Student: Which part of the target does this antibody Fv cover? The target is tail completion protein gp17 from Moraxella, possibly one domain of it, and these are the sequences.
Target: MDSYALMYPILSTLVDKRAYVDYVPEQPTGKLIAPPYIVYREIDAIADNVLDEFLGVEYVRVQVDVYHKTHLECRKLSNQVIAVMLSSIKYCEFISRQRLYDPDTKFARYSMDFQFSTTVA
Starting design, VH and VL: VH: QVQLVESGGGLVKPGGSLRLSCVSSGFDIIYATMSWVRQAPGGGLEWVANIIVVLNIIYYVDSVKGRFTSSRDNTKNSLFLQLNSLRAEDTGIYYCTRQDNNLQNWGQGTLVTVSS VL: DVVLTQSPLSLPVILGQPASISCRSSQSLLWNRRNIALNWFQQRPGQSPRRLIYKASIRDSGVPERFSGSGSGTDFTLEISRVEAEDVGIYYCMQDLQEIPTFGQGTKVEIK

This is the structural model for those sequences.
């Protein structure tokens, strides 16, 4: 199961299905999507080619960004993401959390990095 | 402070039923993996059910499939285990436990005795 | 199913001396080439189980340094470098490679 298929059901539960790969999709109305929402992406994948052949396993680093109206609510959401990632993905590692300013939306934002192994389909 | 408190154990005849409860505090069970583990007289430990709560996925050990059902009430931060068609071999202390990759928490256990 | 076999099942120990417990798995516990799905638990008399070691060798928070885990593949060892009176109890290895973990039979540690 690839990293996106593994992460979506976990992350979407926290934000009423407002979890998006790579970027927030444009709305037909031109309006911004209301927070809270999550944007996530794989930022690095290293194939585990030990032995003589590719075994269909990757070690991935992923970035999970949470957006909310206030920094306090955004930090609470980020704590919930850390908790569900560490409890739901076997041997998932939390690497870092960074508070970011988002001048375009003016929403509070936290960016988190995790690492774990997946299977390549 | 994390706490897990089991209840609902007791003495029941073979073929009977019990409902176990686990009331949790210090964390929200929706963000955790929860489990039921039992300990037979004489010490053997057996994982009975493993629940990935956010995904609503429940795994059961083969010996209890079709007889035991786990459920939850998020408003009470509570996990339940319905024990049906009980057998003498189900006798033991039933623990509720929380799993994280790096942390585990255990309740005190509740005793289930299945005897004629 | 993964079967874990502990040896010995009963281990009388002398205070201040080392002790060692073995756990053998019916199959490799290496998960995704990265992590070893082997854990060690301690249960003192009258208490709930407590995890001591995870990933074969990493001590849980608050576990004394006298406990250490080692091994790879199918063969694992828990060592107590200097046994203390509080170490009496039953020790279990446990695998979490599968969706339902399994325990070894347990090793009862008693002071001679």
């Amino acid at each position: 199961m690839d990293s996106y298929a593994l992460m979506y059901p976990i992350l979407s539960t926290l934000v009423d299905k407002r979890a998006y790969v790579d970027y927030v999709p444009e709305q037909p109305t031109g309006k911004l999507i209301a927070p809270p929402y999550i944007v996530y992406r794989e930022i690095d994948a290293i194939a585990d080619n030990v032995l003589d052949e590719f075994l269909g396993v990757e070690y991935v680093r992923v970035q999970v960004d949470v957006y909310h109206k206030t920094h306090l609510e955004c930090r609470k959401l980020s704590n919930q993401v850390i908790a569900v990632m560490l409890s739901s993905i076997k041997y998932c590692e939390f690497i870092s959390r960074q508070r970011l300013y988002d001048p375009d939306t003016k929403f509070a934002r936290y960016s988190m990095d995790f690492q774990f192994s997946t299977t390549v389909a | 402070q994390v706490q897990l408190v089991e209840s609902g154990g007791g003495l029941v005849k073979p073929g009977g039923s019990l409902r176990l409860s686990c009331v949790s505090s210090g964390f929200d069970i929706i963000y955790a993996t929860m489990s039921w583990v039992r300990q037979a007289p004489g010490g053997g430990l057996e994982w009975v059910a493993n629940i990935i709560v956010v995904l609503n996925i429940i795994y059961y050990v083969d010996s209890v499939k079709g007889r035991f059902t786990s459920s939850r009430d998020n408003t009470k931060n509570s996990l339940f285990l319905q024990l049906n068609s009980l057998r003498a071999e189900d006798t033991g202390i039933y623990y509720c436990t929380r799993q994280d990759n790096n942390l585990q928490n255990w309740g005190q256990g509740t005793l289930v005795t299945v005897s004629s | 199913d993964v079967v874990l076999t502990q040896s010995p099942l009963s281990l009388p120990v002398i205070l201040g001396q080392p002790a060692s417990i073995s756990c053998r798995s019916s199959q490799s516990l290496l998960w995704n080439r990265r992590n070893i799905a082997l854990n060690w638990f301690q249960q003192r008399p009258g208490q709930s189980p407590r995890r001591l070691i995870y990933k074969a060798s990493i001590r849980d928070s608050g576990v004394p340094e006298r406990f250490s885990g080692s091994g790879s593949g199918t063969d694992f060892t828990l060592e107590i470098s200097r046994v203390e009176a509080e170490d009496v109890g039953i020790y279990y290895c446990m695998q979490d490679l599968q969706e339902i973990p399994t325990f070894g039979q347990g090793t009862k540690v008693e002071i001679k």

Tutor: It covers a patch built from helices, strand edges and a loop. VH lies mostly over the helices: its Y31 packs on the target's L14, Q80 and V84, and its L55 packs on P9 and I10. VL lies over the strands and the loop: its W31 packs on the target's K90, Y91 and S117, and its R33 packs on D48, V50 and L55. The target's Y91 is a shared landmark, touched by both chains. Residues are numbered sequentially along each chain.

Student: How do we know what a change does?

Tutor: Only by computation: the structures are modelled, and each outcome reflects how well a structure prediction model rates the variant's interface, not a measurement. Whether any of these designs really binds is unknown.

Student: The first variant has two changes, Y to W at position 31 in CDR H1 of VH and R to W at position 33 in CDR L1 of VL. What happens?

Tutor: Predicted binding is far weaker, so the template stays as it is. In the template, VH Y31 packs on the target's L14, Q80 and V84, hydrogen-bonds to Q80, and makes a backbone hydrogen bond to S87. VL R33 packs on D48, V50 and L55. The model places neither tryptophan reliably, so there are no new contacts to read. Tryptophan's extra bulk may be hard to fit, but the pair can't say at which position.

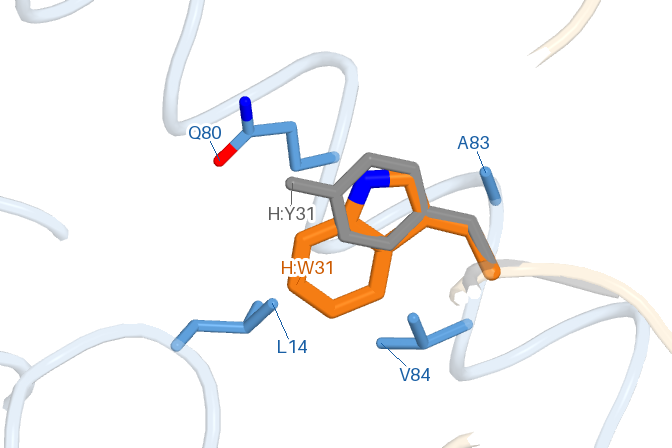
VH Y to W at position 31, with the old side chain gray, the new one orange and the target's L14, Q80, A83 and V84 blue. Dashes in these pictures mark polar contacts in a single prediction; the text goes by what most predictions agree on, which may be fewer bonds.

Student: Next, still in VH: A to L at position 32 in CDR H1, and I to Y at position 52 in CDR H2. How does that variant do?

Tutor: It ranks lower than the template and is dropped. A32 has only slight contact with the target's S87, whereas L32 packs on A83. I52 packs on S88, and Y52 finds no lasting partner. Nearby, VH Y31 picks up T13 but loses its packing and hydrogen bond on Q80, along with its backbone bond to S87. The larger side chains perhaps disturb their neighbours, costing more than L32 gains.

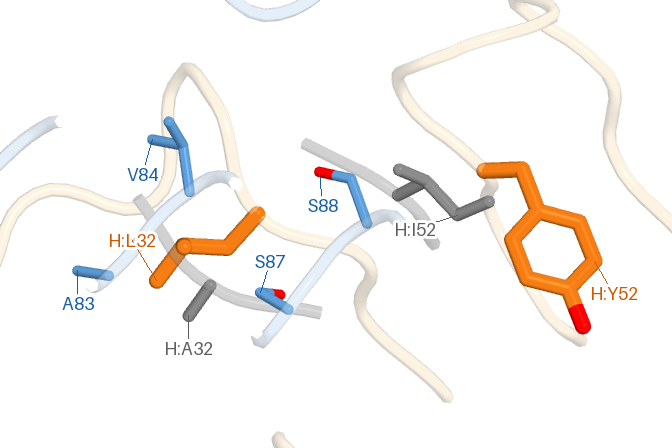
VH A to L at position 32 and I to Y at position 52, near the target's A83, V84, S87 and S88.

Student: What about CDR L1 of VL, with N to H at position 35 and A to R at position 37?

Tutor: Predicted affinity decreases sharply, and the template is kept. N35 packs on the target's Y91, while A37 only grazes it. With both changes the model no longer settles on a dependable interface, so the contacts can't explain the loss. One possibility is that the long, charged R37 is too large for a place where alanine sat, but H35 could equally be responsible.

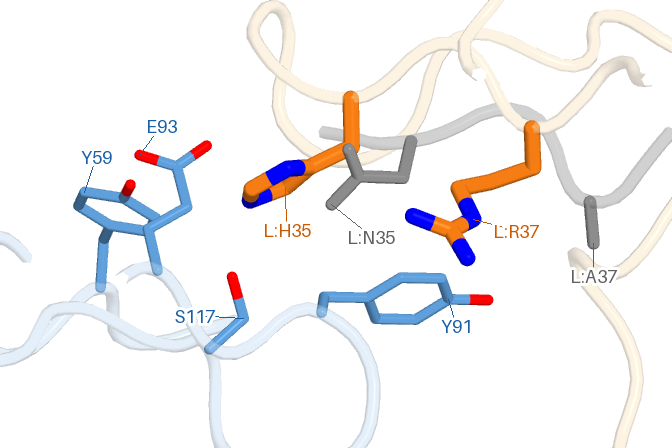
VL N to H at position 35 and A to R at position 37, with the target's Y59, Y91, E93 and S117.

Student: Suppose VH position 31 goes from Y to R, together with A to V at VL position 37.

Tutor: That variant is predicted to impair binding badly, and it isn't carried forward. The template's Y31 offers an aromatic ring to the target's L14 and V84 and a hydrogen bond to Q80. Arginine brings a positive charge to a partly greasy patch, which may suit it poorly. Again no trustworthy placement emerges, and V37 changes at the same time, so the blame can't be assigned.

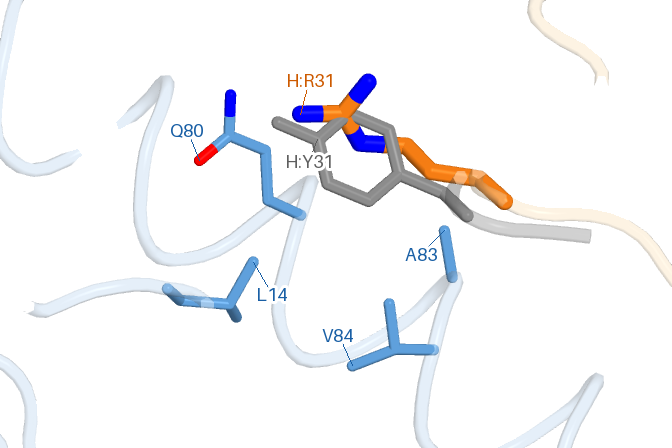
VH Y to R at position 31, beside the target's L14, Q80, A83 and V84.

Student: VH N101, in CDR H3, looks busy. What if it goes from N to I, with I to V at VL position 36?

Tutor: Predicted binding is about the same, so the template is unchanged. The side chain of N101 hydrogen-bonds to the target's backbone at L86, I89, Y91 and C92, and also packs on Y91. I101 gives up all those hydrogen bonds and keeps the packing. V36 grazes Y91 just as I36 did. Greasy contact with Y91 may make up for the lost polar bonds.

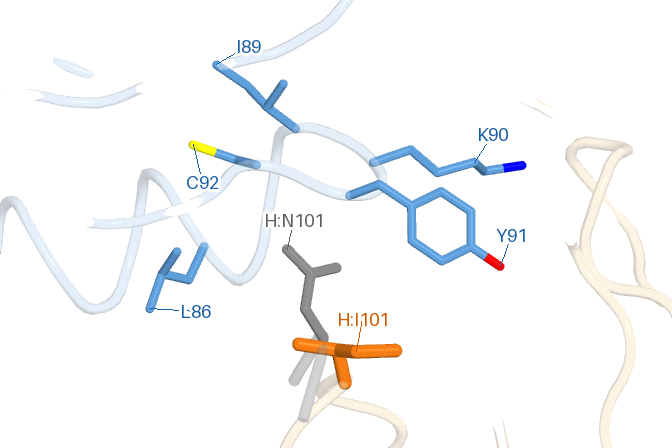
VH N to I at position 101, with the target's L86, I89, K90, Y91 and C92.

Student: Then try N to Q at that same VH position 101, and R to S at VL position 33.

Tutor: This one ranks higher and becomes the new template. Q101 makes only faint contact with the target's L86, Y91 and C92, so VH seems to lose ground. On VL, R33's packing on D48, V50 and L55 gives way to S33, which hydrogen-bonds to D48 and Y59. Its neighbours N32 and R34 also gain hydrogen bonds to Y59. The small polar serine may suit this polar spot, though the two changes were not tested apart.

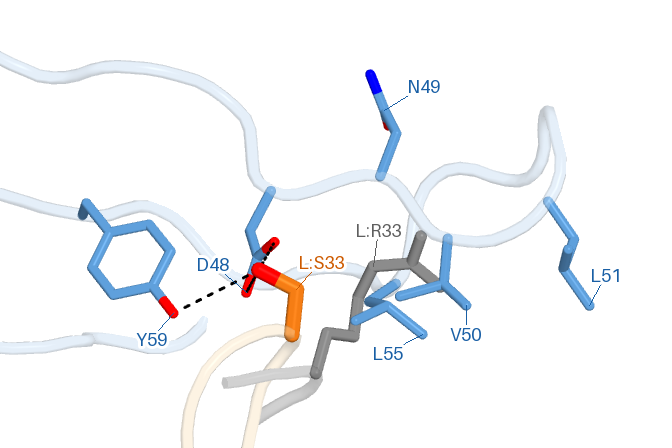
VL R to S at position 33, near the target's D48, N49, V50, L51, L55 and Y59.

Student: From that template, VH position 101 changes from Q to L and VL position 32 from N to M. Up or down?

Tutor: Up: predicted affinity increases, and this variant is the template from here on. L101 packs on the target's Y91, which Q101 hardly reached. M32 trades N32's hydrogen bonds to Y59 and S117 for packing on V57, S117, T118 and T119. S33 loses its hydrogen bonds to D48 and Y59, while R34 gains a salt bridge with D48. Both new side chains are greasy and find surface to cover, a plausible reason for the gain, but their shares are unknown.

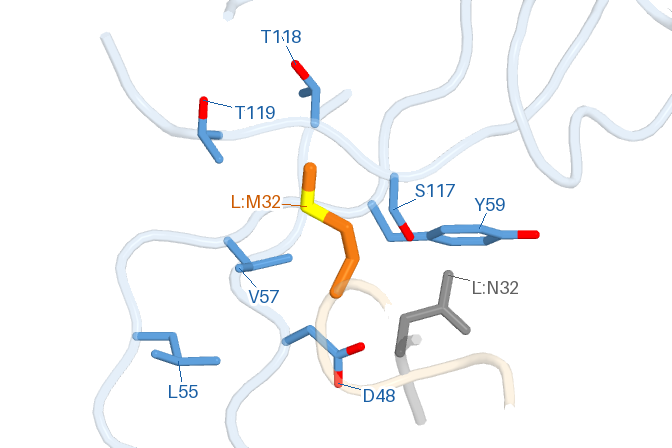
VL N to M at position 32, over the target's D48, L55, V57, Y59, S117, T118 and T119.

Student: Does Y to R at VH position 31 fare differently on this template, now with L to W at VL position 30?

Tutor: It is predicted to weaken binding, and the template stands. This time the model does place R31: it packs on the target's Q80, A83 and V84, as Y31 does here, and makes a backbone hydrogen bond to S87. What goes is the side chain's hydrogen bond to Q80. Neither L30 nor W30 holds a lasting contact. A charged chain replacing an aromatic one beside A83 and V84 may be the cost.

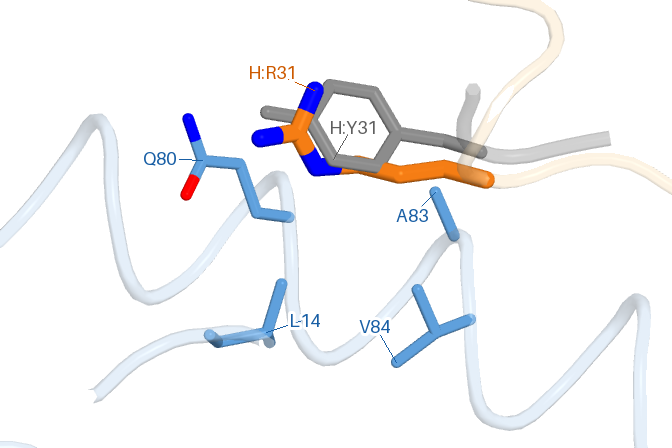
VH Y to R at position 31 in the newer template, with the target's L14, Q80, A83 and V84.

Student: Two more in VH: A to S at position 32, and L to F at position 55 in CDR H2.

Tutor: Predicted binding is much weaker, and neither change is kept. Yet F55 packs on the target's P9 and I10 just as L55 does, and S32 grazes S87 as A32 does. Nearby, I52 loses S88 and V54 loses T13, while VL S33 gains a hydrogen bond to D52. Those shifts look too modest for so large a drop, so the contacts leave it unexplained.

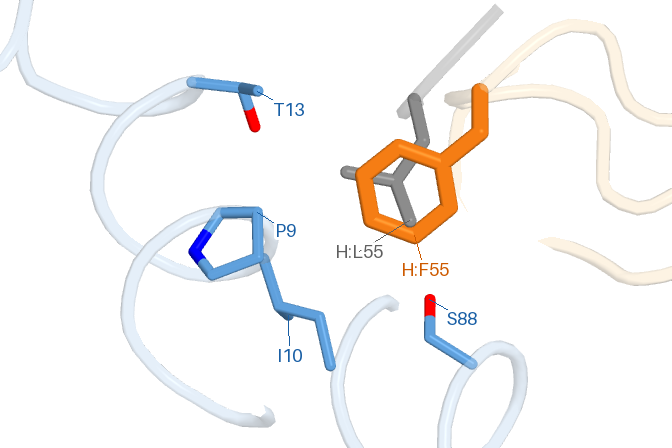
VH L to F at position 55, against the target's P9, I10, T13 and S88.

Student: What about D to L at VH position 100, in CDR H3, with K to W at VL position 55, in CDR L2?

Tutor: The variant is predicted to strengthen binding, and it replaces the template. D100 hydrogen-bonds to the target's S87 and packs on it; L100 drops that bond but packs on both L86 and S87. K55 and W55 both pack on Y91, the tryptophan with an aromatic face. VH T33 and VL D96 also gain packing, on S87 and Y91. More greasy and aromatic surface is a reasonable explanation, shared between two untested halves.

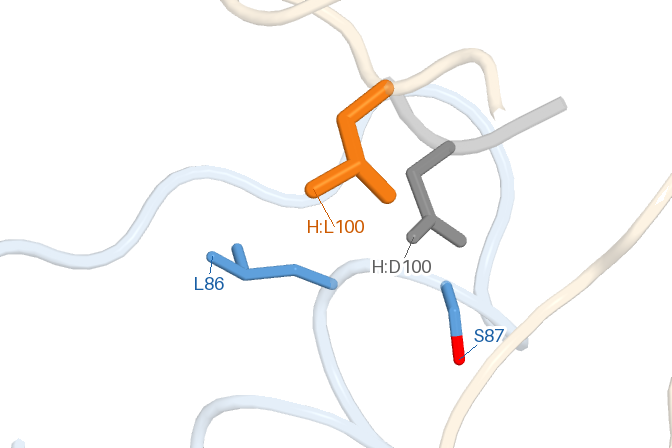
VH D to L at position 100, beside the target's L86 and S87.

Student: Back to VH position 31, this time Y to N, along with N to T at VL position 35.

Tutor: It ranks far lower, so the template is retained. N31 still packs on the target's Q80 and V84 and keeps the backbone hydrogen bond to S87, but it loses L14 and the hydrogen bond to Q80. T35 packs on Y91 as N35 does. A small polar side chain can't replace the tyrosine's ring, which may explain much of the drop, though T35 can't be ruled out.

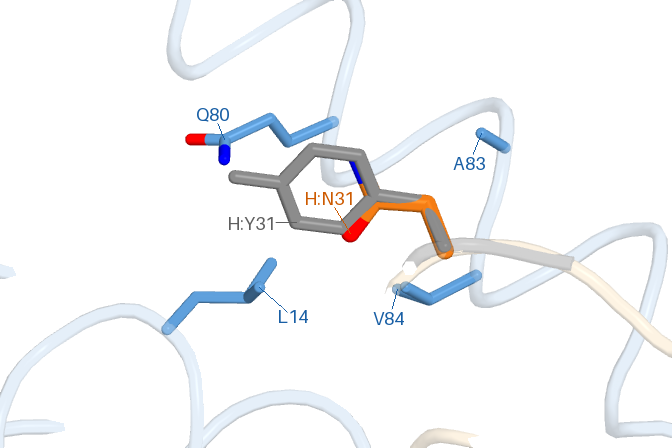
VH Y to N at position 31, with the target's L14, Q80, A83 and V84.

Student: How about T to N at VH position 33 and W to F at VL position 31?

Tutor: Predicted affinity hardly moves, and the template remains. N33 matches T33: its side chain hydrogen-bonds to the backbone of the target's S87 and packs on that residue. F31 keeps W31's packing on K90 and Y91 but loses S117, and VL M32 lets go of T119. Keeping an aromatic ring on Y91 may be enough to hold the level.

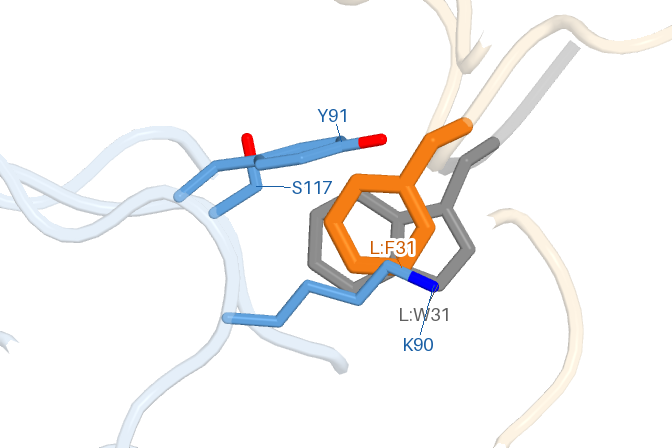
VL W to F at position 31, near the target's K90, Y91 and S117.

Student: And A to I at VH position 32 with R to Y at VL position 34?

Tutor: Predicted binding drops steeply, and the template is untouched. R34 forms a salt bridge with the target's D48 and packs on Y59. Tyrosine carries no positive charge, so it can't make that salt bridge, a likely part of the loss. The model gives no reliable interface for this variant, and the bulkier I32 may contribute too.

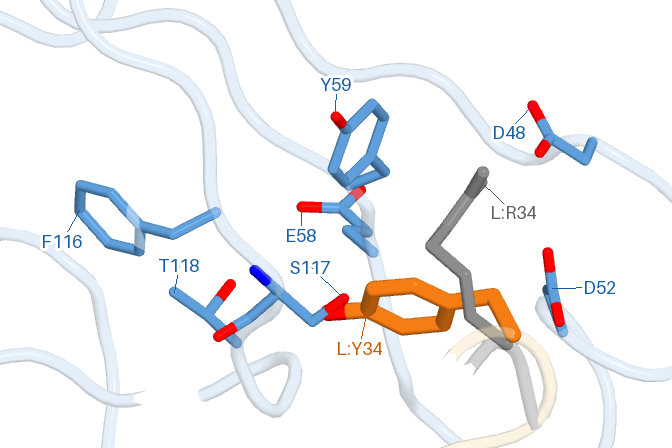
VL R to Y at position 34, among the target's D48, D52, E58, Y59, F116, S117 and T118.

Student: What if VH position 31 goes from Y to F and VH position 55 from L to W?

Tutor: The variant ranks level with the template, which is therefore kept. F31 holds the packing on the target's L14, Q80 and V84 and the backbone hydrogen bond to S87, losing only the bond to Q80. W55 adds L6 and S88 to P9 and I10, and its side chain hydrogen-bonds to the backbone of S88. Around it, I52 loses S88, V54 swaps T13 for I10 and S88, and VL M32 loses T119. Gains and losses may simply cancel.

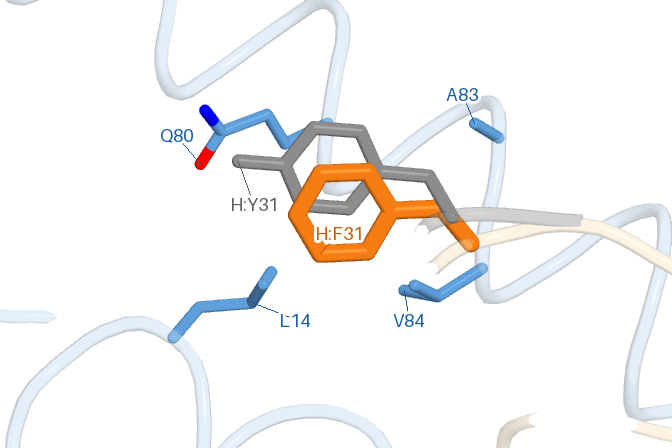
VH Y to F at position 31, with the target's L14, Q80, A83 and V84.

Student: Now L to H at VH position 55, with S to Q at VL position 33.

Tutor: That is predicted to impair binding severely, and the template holds. L55 packs on the target's P9 and I10, a greasy spot where the more polar histidine is probably a poor match. S33 only skims D52, L55 and V57. The model finds no dependable arrangement for the pair, so Q33's part stays open.

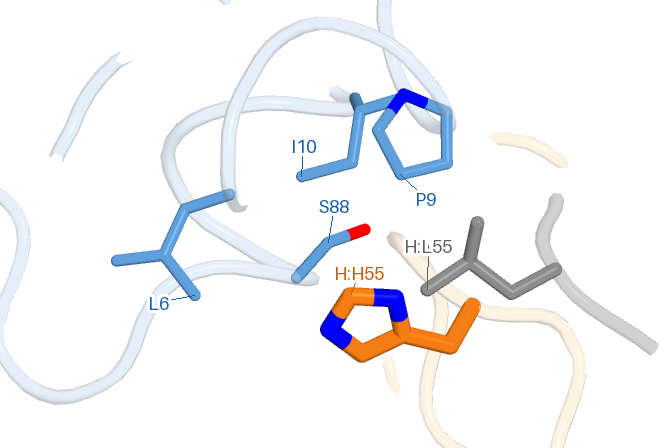
VH L to H at position 55, by the target's L6, P9, I10 and S88.

Student: So which design stands as the overall best?

Tutor: The template set by the D to L change at VH position 100 and the K to W change at VL position 55. It also carries L101 in VH, and M32 and S33 in VL. It ranks far higher than the starting design.
Best design, VH and VL: VH: QVQLVESGGGLVKPGGSLRLSCVSSGFDIIYATMSWVRQAPGGGLEWVANIIVVLNIIYYVDSVKGRFTSSRDNTKNSLFLQLNSLRAEDTGIYYCTRQLLNLQNWGQGTLVTVSS VL: DVVLTQSPLSLPVILGQPASISCRSSQSLLWMSRNIALNWFQQRPGQSPRRLIYWASIRDSGVPERFSGSGSGTDFTLEISRVEAEDVGIYYCMQDLQEIPTFGQGTKVEIK

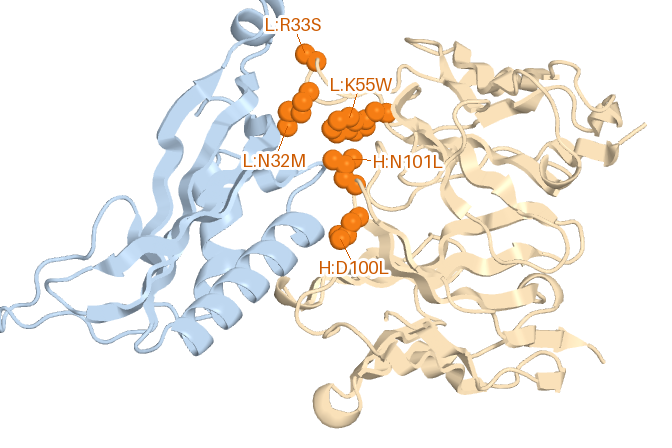
The whole complex, target pale blue and binder pale orange, with the side chains that differ from the starting design as orange spheres.

Student: What does this target want from a binder, then?

Tutor: The predictions favor an aromatic side chain at VH position 31, over the target's L14, Q80 and V84. Tyrosine or phenylalanine serves; arginine and asparagine sit in losing variants, and so does the larger tryptophan. At VH position 55, they favor a greasy residue on P9 and I10: leucine, or perhaps tryptophan. Histidine and phenylalanine both appear in variants that fall, the latter without a clear reason.

Student: And around Y91 and the strands?

Tutor: Leucines at VH positions 100 and 101 suit L86, S87 and Y91, and aromatics at VL positions 31 and 55 suit Y91. M32 in VL covers V57 and the threonines, S33 beside it is small, and R34 answers the negative charge of D48. VH position 33 does well with a small polar residue that bonds to the backbone of S87. It seems wise to leave VH A32 alone, since every variant that changes it ranks lower. Most of these changes came in pairs, so treat each lesson as a lead, not a proven cause.